The target was a multidrug resistance outer membrane protein from Enterobacteriaceae, possibly a single domain of it: MNANLEGTRAASNMMIERYNQSVLNAVRDVAVNGTRLQTLNDEREMQAERVEATRFTQRAAEAAYQRGLTSRLQATEARLPVLAEEMSLLMLDSRRVLQSIQLMKSLGGGYQASPVVEKK

The starting binder was a nanobody (VHH), numbered here sequentially along its chain: EVQLLESGGGLVQPGGSLRLSCAASGRTSRIGPMGWFRQAPGKGREFVATISRLGSYTYYGDSVKGRFTISRDNSKNTAYLQMNSLRAEDTAVYYCAATAVYKLGAIEEDEYDYWGQGTQVTVSS

Predicted structure:
């Protein structure tokens, strides 16, 4: 007689456990994506310092060319490190945008579907 | 809103020293690189010095290199300009400037978003 009640209670407990696990997974996803975004922000700050350093070095090279101390080629070549560091900064900014999208997905992905206004 | 307030200006004899301070207030988390400019009577603004957000890199105008030192204390949101071996040609209104946290420091004044009101430095006998 009580086997049906025990089976029903076991199924209910299993569904509650799966719900609790789903909530914990969602919280973990938000925390992981938030931490990754913060790490990228810290990396971006350091990369911005490197870009600034290479820009000032390039300006010194341009000034030396204008004073006749170096060739135009040498002044132009000093732009290469600037471009390299600027490309790295752009790549970091792109990764930050992608990570912010992942964070938004983890905040909304388990809660709301697309709001669609149907005409029928 | 960011506000910058300069202090430490005054009258000093040639060869003397002054230390300027620029205290930032308001939304100071928006502040990145900081710098100093000066404007002598009848002249445009001249770049003096700049310092990166973390303080790792500094850059000086040619006319002040070796005599002036820029520094910052981010716990106080304050930048400093130590001016040594002052000359009559250093007489000017000195302006503190700052740019946004995601921008880079520059020697061009139009790259700076925030400006102080200026402090007068006069080097005269």
């Amino acid at each position: 007689m009580n086997a049906n009640l025990e089976g029903t209670r076991a199924a209910s407990n299993m569904m509650i456990e799966r719900y609790n696990q789903s909530v914990l997974n969602a919280v973990r996803d938000v925390a992981v994506n938030g931490t990754r975004l913060q790490t990228l922000n810290d990396e971006r700050e350091m990369q911005a310092e490197r870009v600034e350093a290479t820009r000032f070095t390039q300006r010194a090279a341009e000034a030396a060319y204008q004073r006749g101390l170096t060739s135009r080629l040498q002044a132009t070549e000093a732009r290469l490190p600037v471009l390299a560091e600027e490309m790295s900064l752009l790549m970091l900014d792109s990764r930050r945008v992608l990570q912010s999208i992942q964070l938004m997905k983890s905040l909304g992905g388990g809660y709301q579907a697309s709001p669609v206004v149907e005409k029928k | 809103e960011v506000q910058l307030l300069e202090s430490g200006g005054g009258l000093v004899q040639p060869g003397g020293s002054l230390r300027l301070s620029c205290a930032a207030s308001g939304r100071t988390s928006r502040i990145g690189p900081m710098g100093w400019f000066r404007q002598a009577p009848g002249k445009g603004r001249e770049f003096v010095a700049t310092i990166s957000r973390l303080g790792s890199y500094t850059y000086y105008g040619d006319s002040v290199k070796g005599r002036f030192t820029i520094s910052r204390d981010n716990s106080k949101n304050t930048a400093y300009l130590q001016m040594n071996s002052l000359r009559a040609e250093d007489t000017a209104v000195y302006y503190c400037a700052a740019t946004a946290v995601y921008k880079l420091g520059a020697i061009e004044e139009d790259e700076y978003d925030y400006w102080g009101q200026g402090t007068q430095v006069t080097v005269s006998s």

All structures and binding effects described here were predicted by computation, and none was measured experimentally.

The first mutant, E108T in the binder's CDR3, had lower predicted affinity than the starting design. Threonine removed a negative charge and shortened the side chain. Neither sequence could be placed reliably on the target, so contacts offered no explanation, and the starting design remained the current lead.

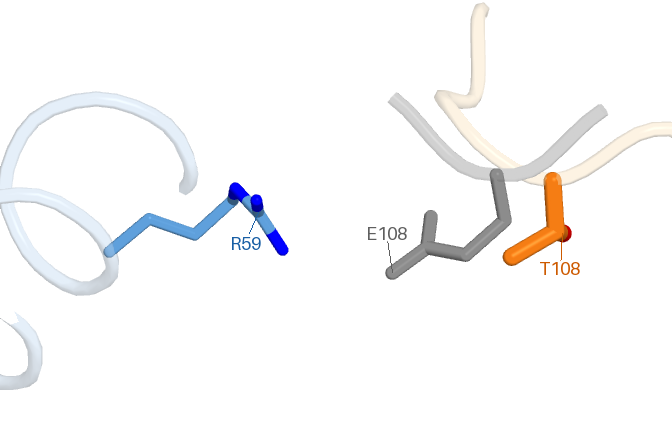
E108T near target Arg59, with the old side chain in gray, the new one in orange and target residues in blue. Throughout, dashed lines are the polar contacts of just the one model drawn; the text goes by what most predictions agree on, which may be fewer bonds.

Pairing S52R in CDR2 with Y102I in CDR3 also lowered predicted affinity. One replacement added a long, positive side chain and the other removed an aromatic ring. The binding mode was still uncertain, and the loss could not be assigned to either.

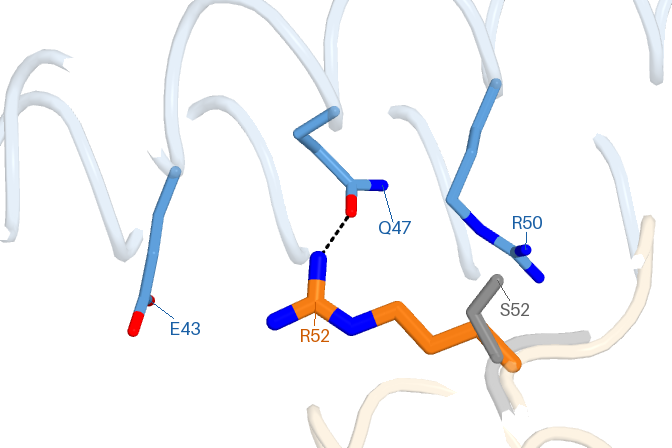
S52R with target Glu43, Gln47 and Arg50, the old binder laid onto the new pose.

P33S in CDR1 together with L104Y in CDR3 was predicted to be highly advantageous. A defined complex now emerged on a helical surface of the target. Binder Ser33 hydrogen-bonded to target Glu52, using a hydroxyl that proline lacks. Binder Tyr104 packed against target Ala48, Val51, Glu52 and Leu89, hydrogen-bonded to Arg44 and made a backbone hydrogen bond with Arg55. A broad ring with a polar tip seemed well suited to this mixed patch, although the two replacements shared the credit. Both were carried forward in the current lead.

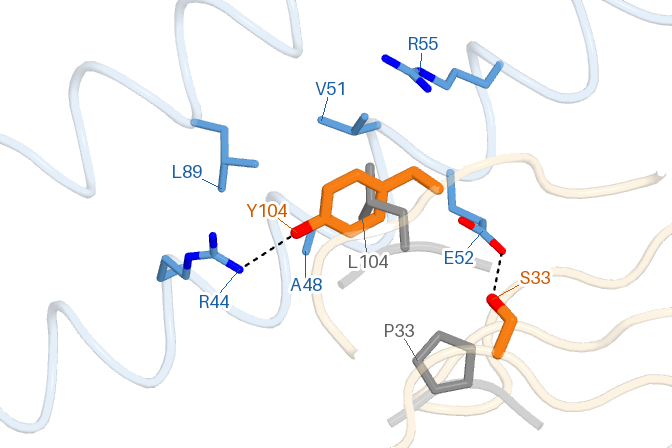
L104Y and P33S with target Arg44, Ala48, Val51, Glu52, Arg55 and Leu89.

Predicted affinity was far lower with A106F in CDR3. The alanine had only grazed target Phe56, and with phenylalanine the binder no longer had a dependable placement. The loop probably lacked room for a ring at this point, even with an aromatic partner nearby.

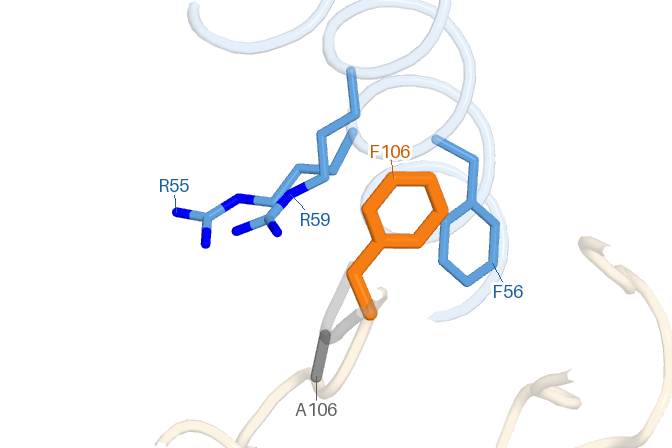
A106F laid onto the earlier design's pose, with target Arg55, Phe56 and Arg59.

The CDR3 replacement I107V raised predicted affinity. Isoleucine had rested against target Phe56 and Arg59, whereas valine, one carbon smaller, kept only Arg59. Meanwhile, binder Tyr59 in CDR2 gained packing against target Arg59 and Ala60. Trimming one side chain may have let the neighboring loop settle closer to the helix. This mutant became the current lead.

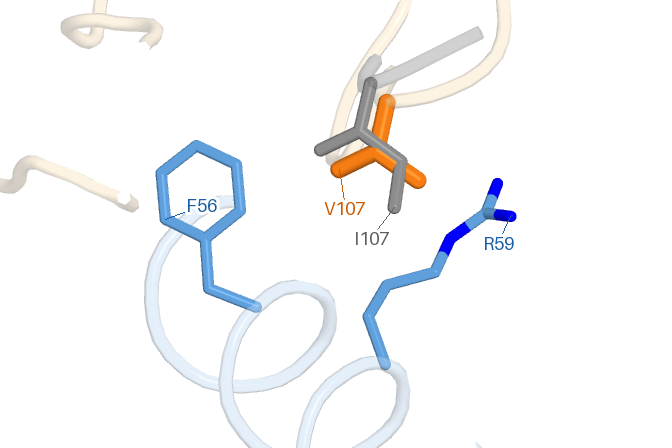
I107V with target Phe56 and Arg59.

T58L in CDR2 was predicted to be severely damaging. The threonine had made only glancing contact with target Phe56, yet the mutant could not be positioned with confidence. So light a contact did not account for the loss, and threonine's small size or its hydroxyl may have mattered to the shape of the loop.

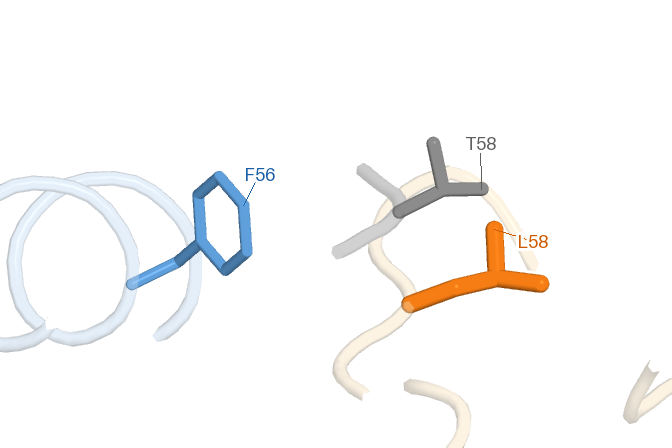
T58L with target Phe56.

With G105Q in CDR3, predicted affinity fell sharply. Binder Gly105 had formed backbone hydrogen bonds with target Glu52 and Arg59, and the glutamine mutant had no well-defined complex. Glycine can approach a surface closely and adopt backbone angles that other residues disfavor, and either property could have been needed for those bonds.

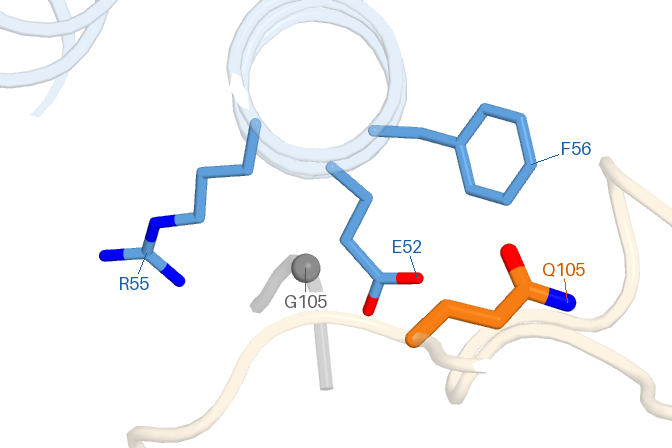
G105Q with target Glu52, Arg55 and Phe56.

The mutant combining Y59W in CDR2 and Y102K in CDR3 had lower predicted affinity than the current lead. Binder Tyr59 had packed against target Phe56, Arg59 and Ala60. Tryptophan lost Arg59, although binder Val107 picked up Phe56. At binder position 102, a tyrosine that had brushed target Arg44 gave way to a lysine that put positive charge close to it. Poorer packing, repulsion or both could have been responsible.

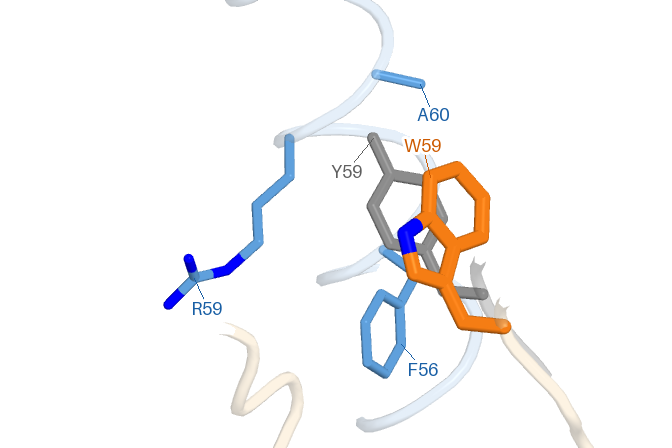
Y59W with target Phe56, Arg59 and Ala60.

Y104H in CDR3 was predicted to be very damaging. The tyrosine had bridged target Arg44 and the nonpolar patch of Ala48, Val51 and Leu89, while also contacting Glu52 and Arg55. With histidine, no reliable binding mode was found. Its smaller, more polar ring probably could not both cover the patch and reach the arginine.

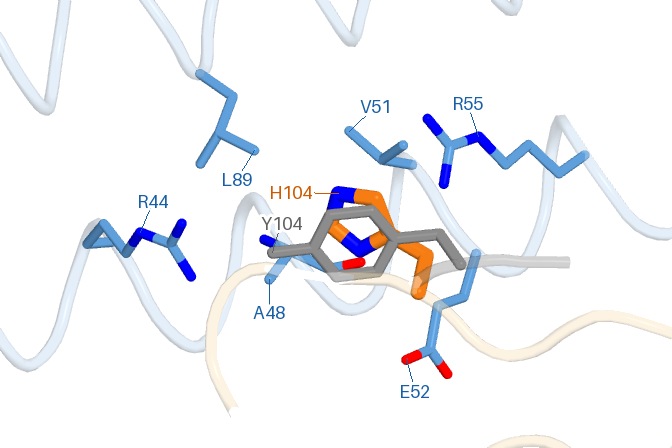
Y104H with target Arg44, Ala48, Val51, Glu52, Arg55 and Leu89.

Making S52I in CDR2 alongside Y104F in CDR3 gave much lower predicted affinity. Binder Ser52 had hydrogen-bonded to target Glu49 and lain against Glu52, while binder Tyr104 had hydrogen-bonded to target Arg44. Each replacement removed a hydroxyl, and isoleucine also added nonpolar bulk beside the target's acidic residues. The complex became uncertain, but the pairing left open whether phenylalanine alone would have been tolerated.

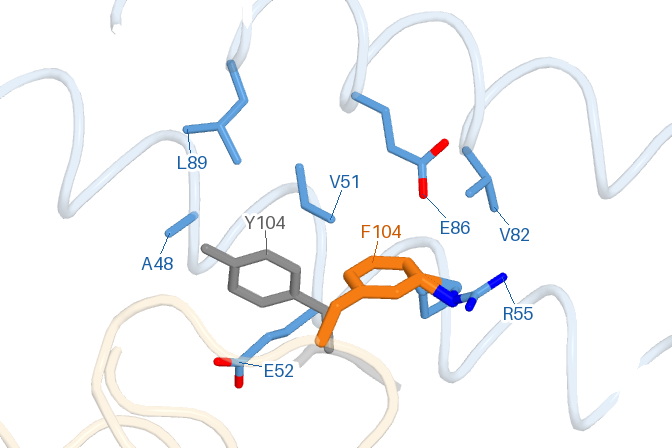
Y104F with target Ala48, Val51, Glu52, Arg55, Val82, Glu86 and Leu89.

For Y57A in CDR2, predicted affinity was higher. The tyrosine had packed against target Glu49, Ala53 and Phe56. Alanine kept Ala53 and Phe56 and exchanged Glu49 for Glu52. That a methyl group could maintain this packing suggested that the ring had been unnecessary and had perhaps held the loop away from the helix. Ala57 joined Ser33, Tyr104 and Val107 in the current lead.

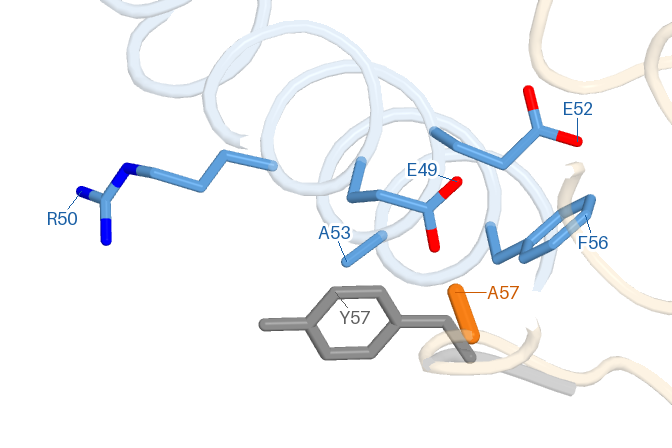
Y57A with target Glu49, Arg50, Glu52, Ala53 and Phe56.

K103N in CDR3 was predicted to be tolerated, with about the same affinity as the current lead. Lysine and asparagine each made only marginal contact with target Glu52, so the positive charge apparently contributed little. Binder Val107 gained packing against target Phe56 without a clear benefit, and the replacement was not kept.

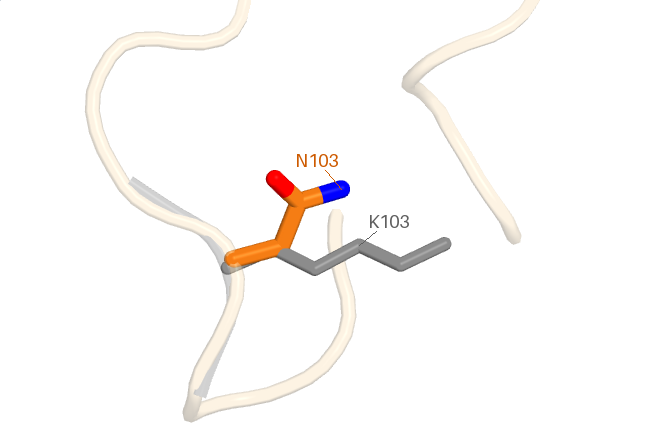
K103N, with no target residue close enough to be drawn.

K103R likewise left predicted affinity essentially unchanged. Arginine preserved the charge and offered more hydrogen-bond donors, but it too merely skimmed target Glu52. This side chain seemed to lie outside the main interface, and the current lead retained lysine.

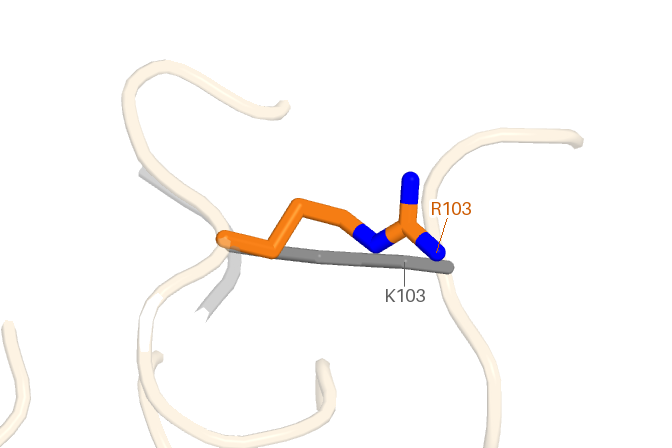
K103R, with no target residue close enough to be drawn.

Predicted affinity dropped steeply with T58I in CDR2. In place of threonine's faint contact with target Phe56, the model gave no trustworthy complex. Isoleucine shares threonine's branching next to the backbone, so that feature was evidently not enough. Like leucine, it was larger and lacked a hydroxyl, and the two mutants could not separate these explanations.

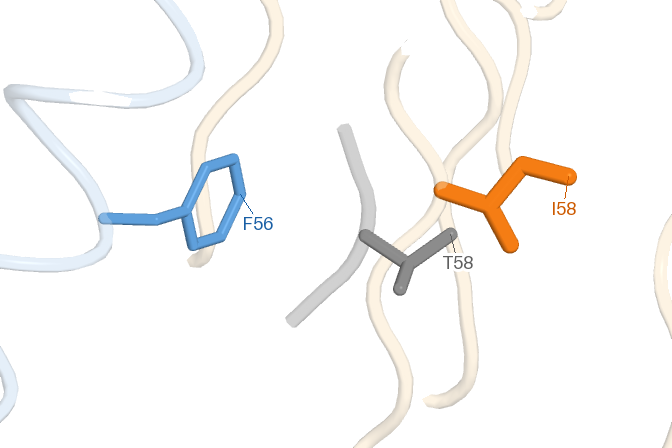
T58I with target Phe56.

G55L in CDR2 was predicted to be strongly damaging. Binder Gly55 had just touched target Glu49, and the leucine mutant had no settled position on the target. A branched side chain may have crowded the helix or strained a turn that depended on glycine.

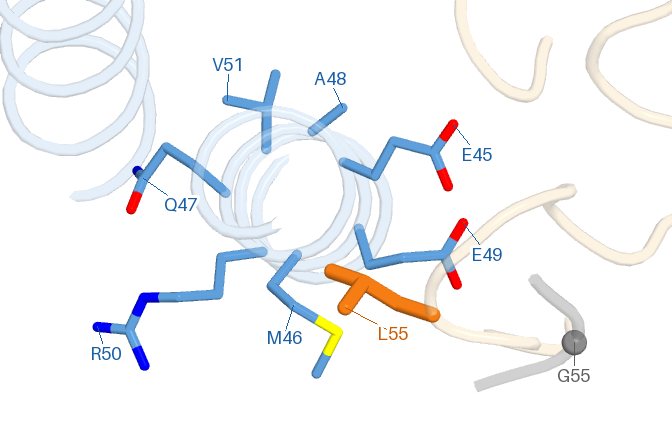
G55L laid onto the earlier design's pose, with target residues Glu45 through Val51.

G55E at the same position also had far lower predicted affinity. Where glycine had lightly met target Glu49, the new glutamate made no consistent contact with the target. Like charges could have added to the penalty, but the result with uncharged leucine pointed to the loss of glycine as the common cause.

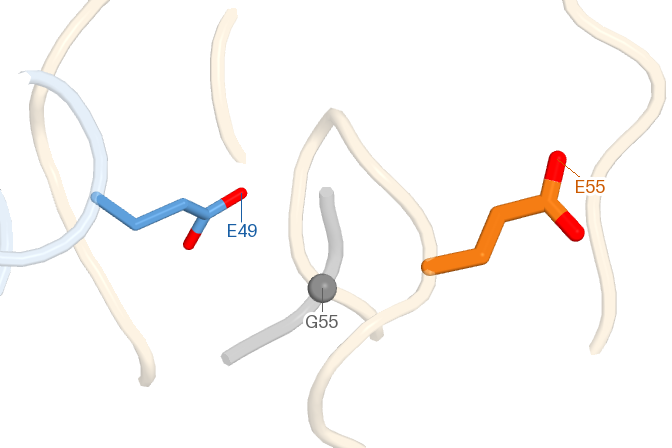
G55E with target Glu49.

The G55Y mutant was predicted to be heavily damaging as well. Glycine's slight contact with target Glu49 gave way to an uncertain binding mode. Aliphatic, acidic and aromatic side chains had all fared poorly here, which suggested a constraint of space or backbone shape.

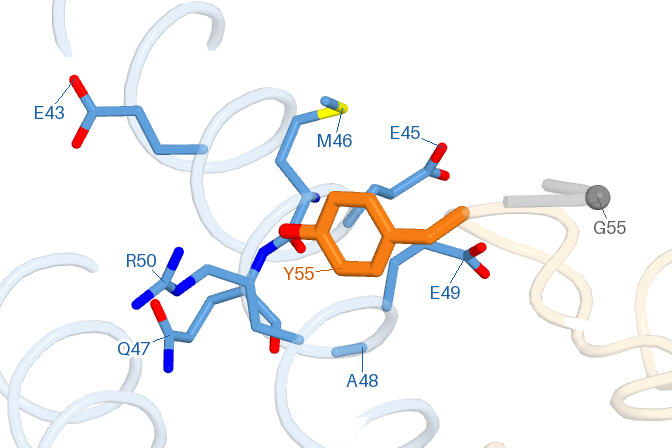
G55Y laid onto the earlier design's pose, with target Glu43 and Glu45 through Arg50.

The best design overall carried P33S, Y57A, L104Y and I107V. Its predicted affinity was far higher than that of the starting nanobody, and its interface was modelled with moderate confidence. Its sequence was: EVQLLESGGGLVQPGGSLRLSCAASGRTSRIGSMGWFRQAPGKGREFVATISRLGSATYYGDSVKGRFTISRDNSKNTAYLQMNSLRAEDTAVYYCAATAVYKYGAVEEDEYDYWGQGTQVTVSS

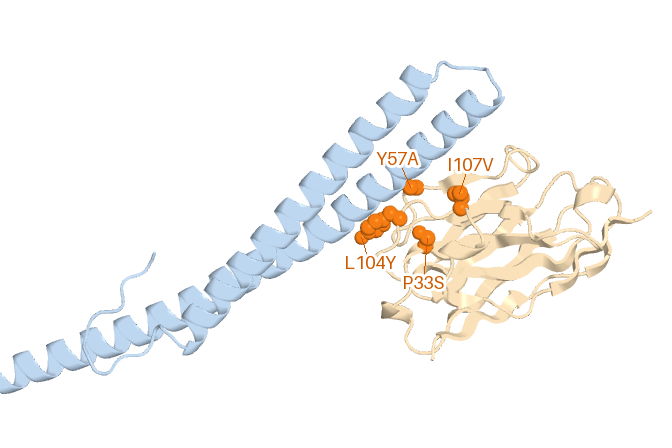
The whole final complex, with the target in pale blue, the binder in pale orange and the side chains that differ from the start as orange spheres.

On this helical target surface, the predictions favored hydrogen-bond donors facing the acidic residues. Target Glu49 was held by binder Ser52 and Ser56 and by backbone hydrogen bonds involving binder Arg53, Leu54 and Ser56, with Leu54 also packing against target Glu45. Target Glu52 bonded to binder Ser33 and the backbone of Gly105. At binder position 104, the preferred residue was tyrosine, which covered target Ala48, Val51 and Leu89, bonded to Arg44 and also engaged Glu52 and Arg55.

Farther along the helix, the models favored compact packing. Binder Thr50, Ala57 and Tyr59 lay against target Phe56, while binder Val107 rested on target Arg59, and the smaller residue was preferred at both 57 and 107. Binder Glu111 and framework Asp62 formed salt bridges with target Arg59 and Arg67, respectively, although neither was varied.

The predictions favored keeping binder Gly55, Thr58, Gly105 and Ala106, where every larger replacement tried was very damaging, and avoiding histidine at 104. Less certainly, because the evidence came from paired replacements, they argued against bulk at binder position 52, tryptophan at binder position 59 and positive charge near target Arg44. Binder position 103 accepted lysine, asparagine or arginine with little predicted difference.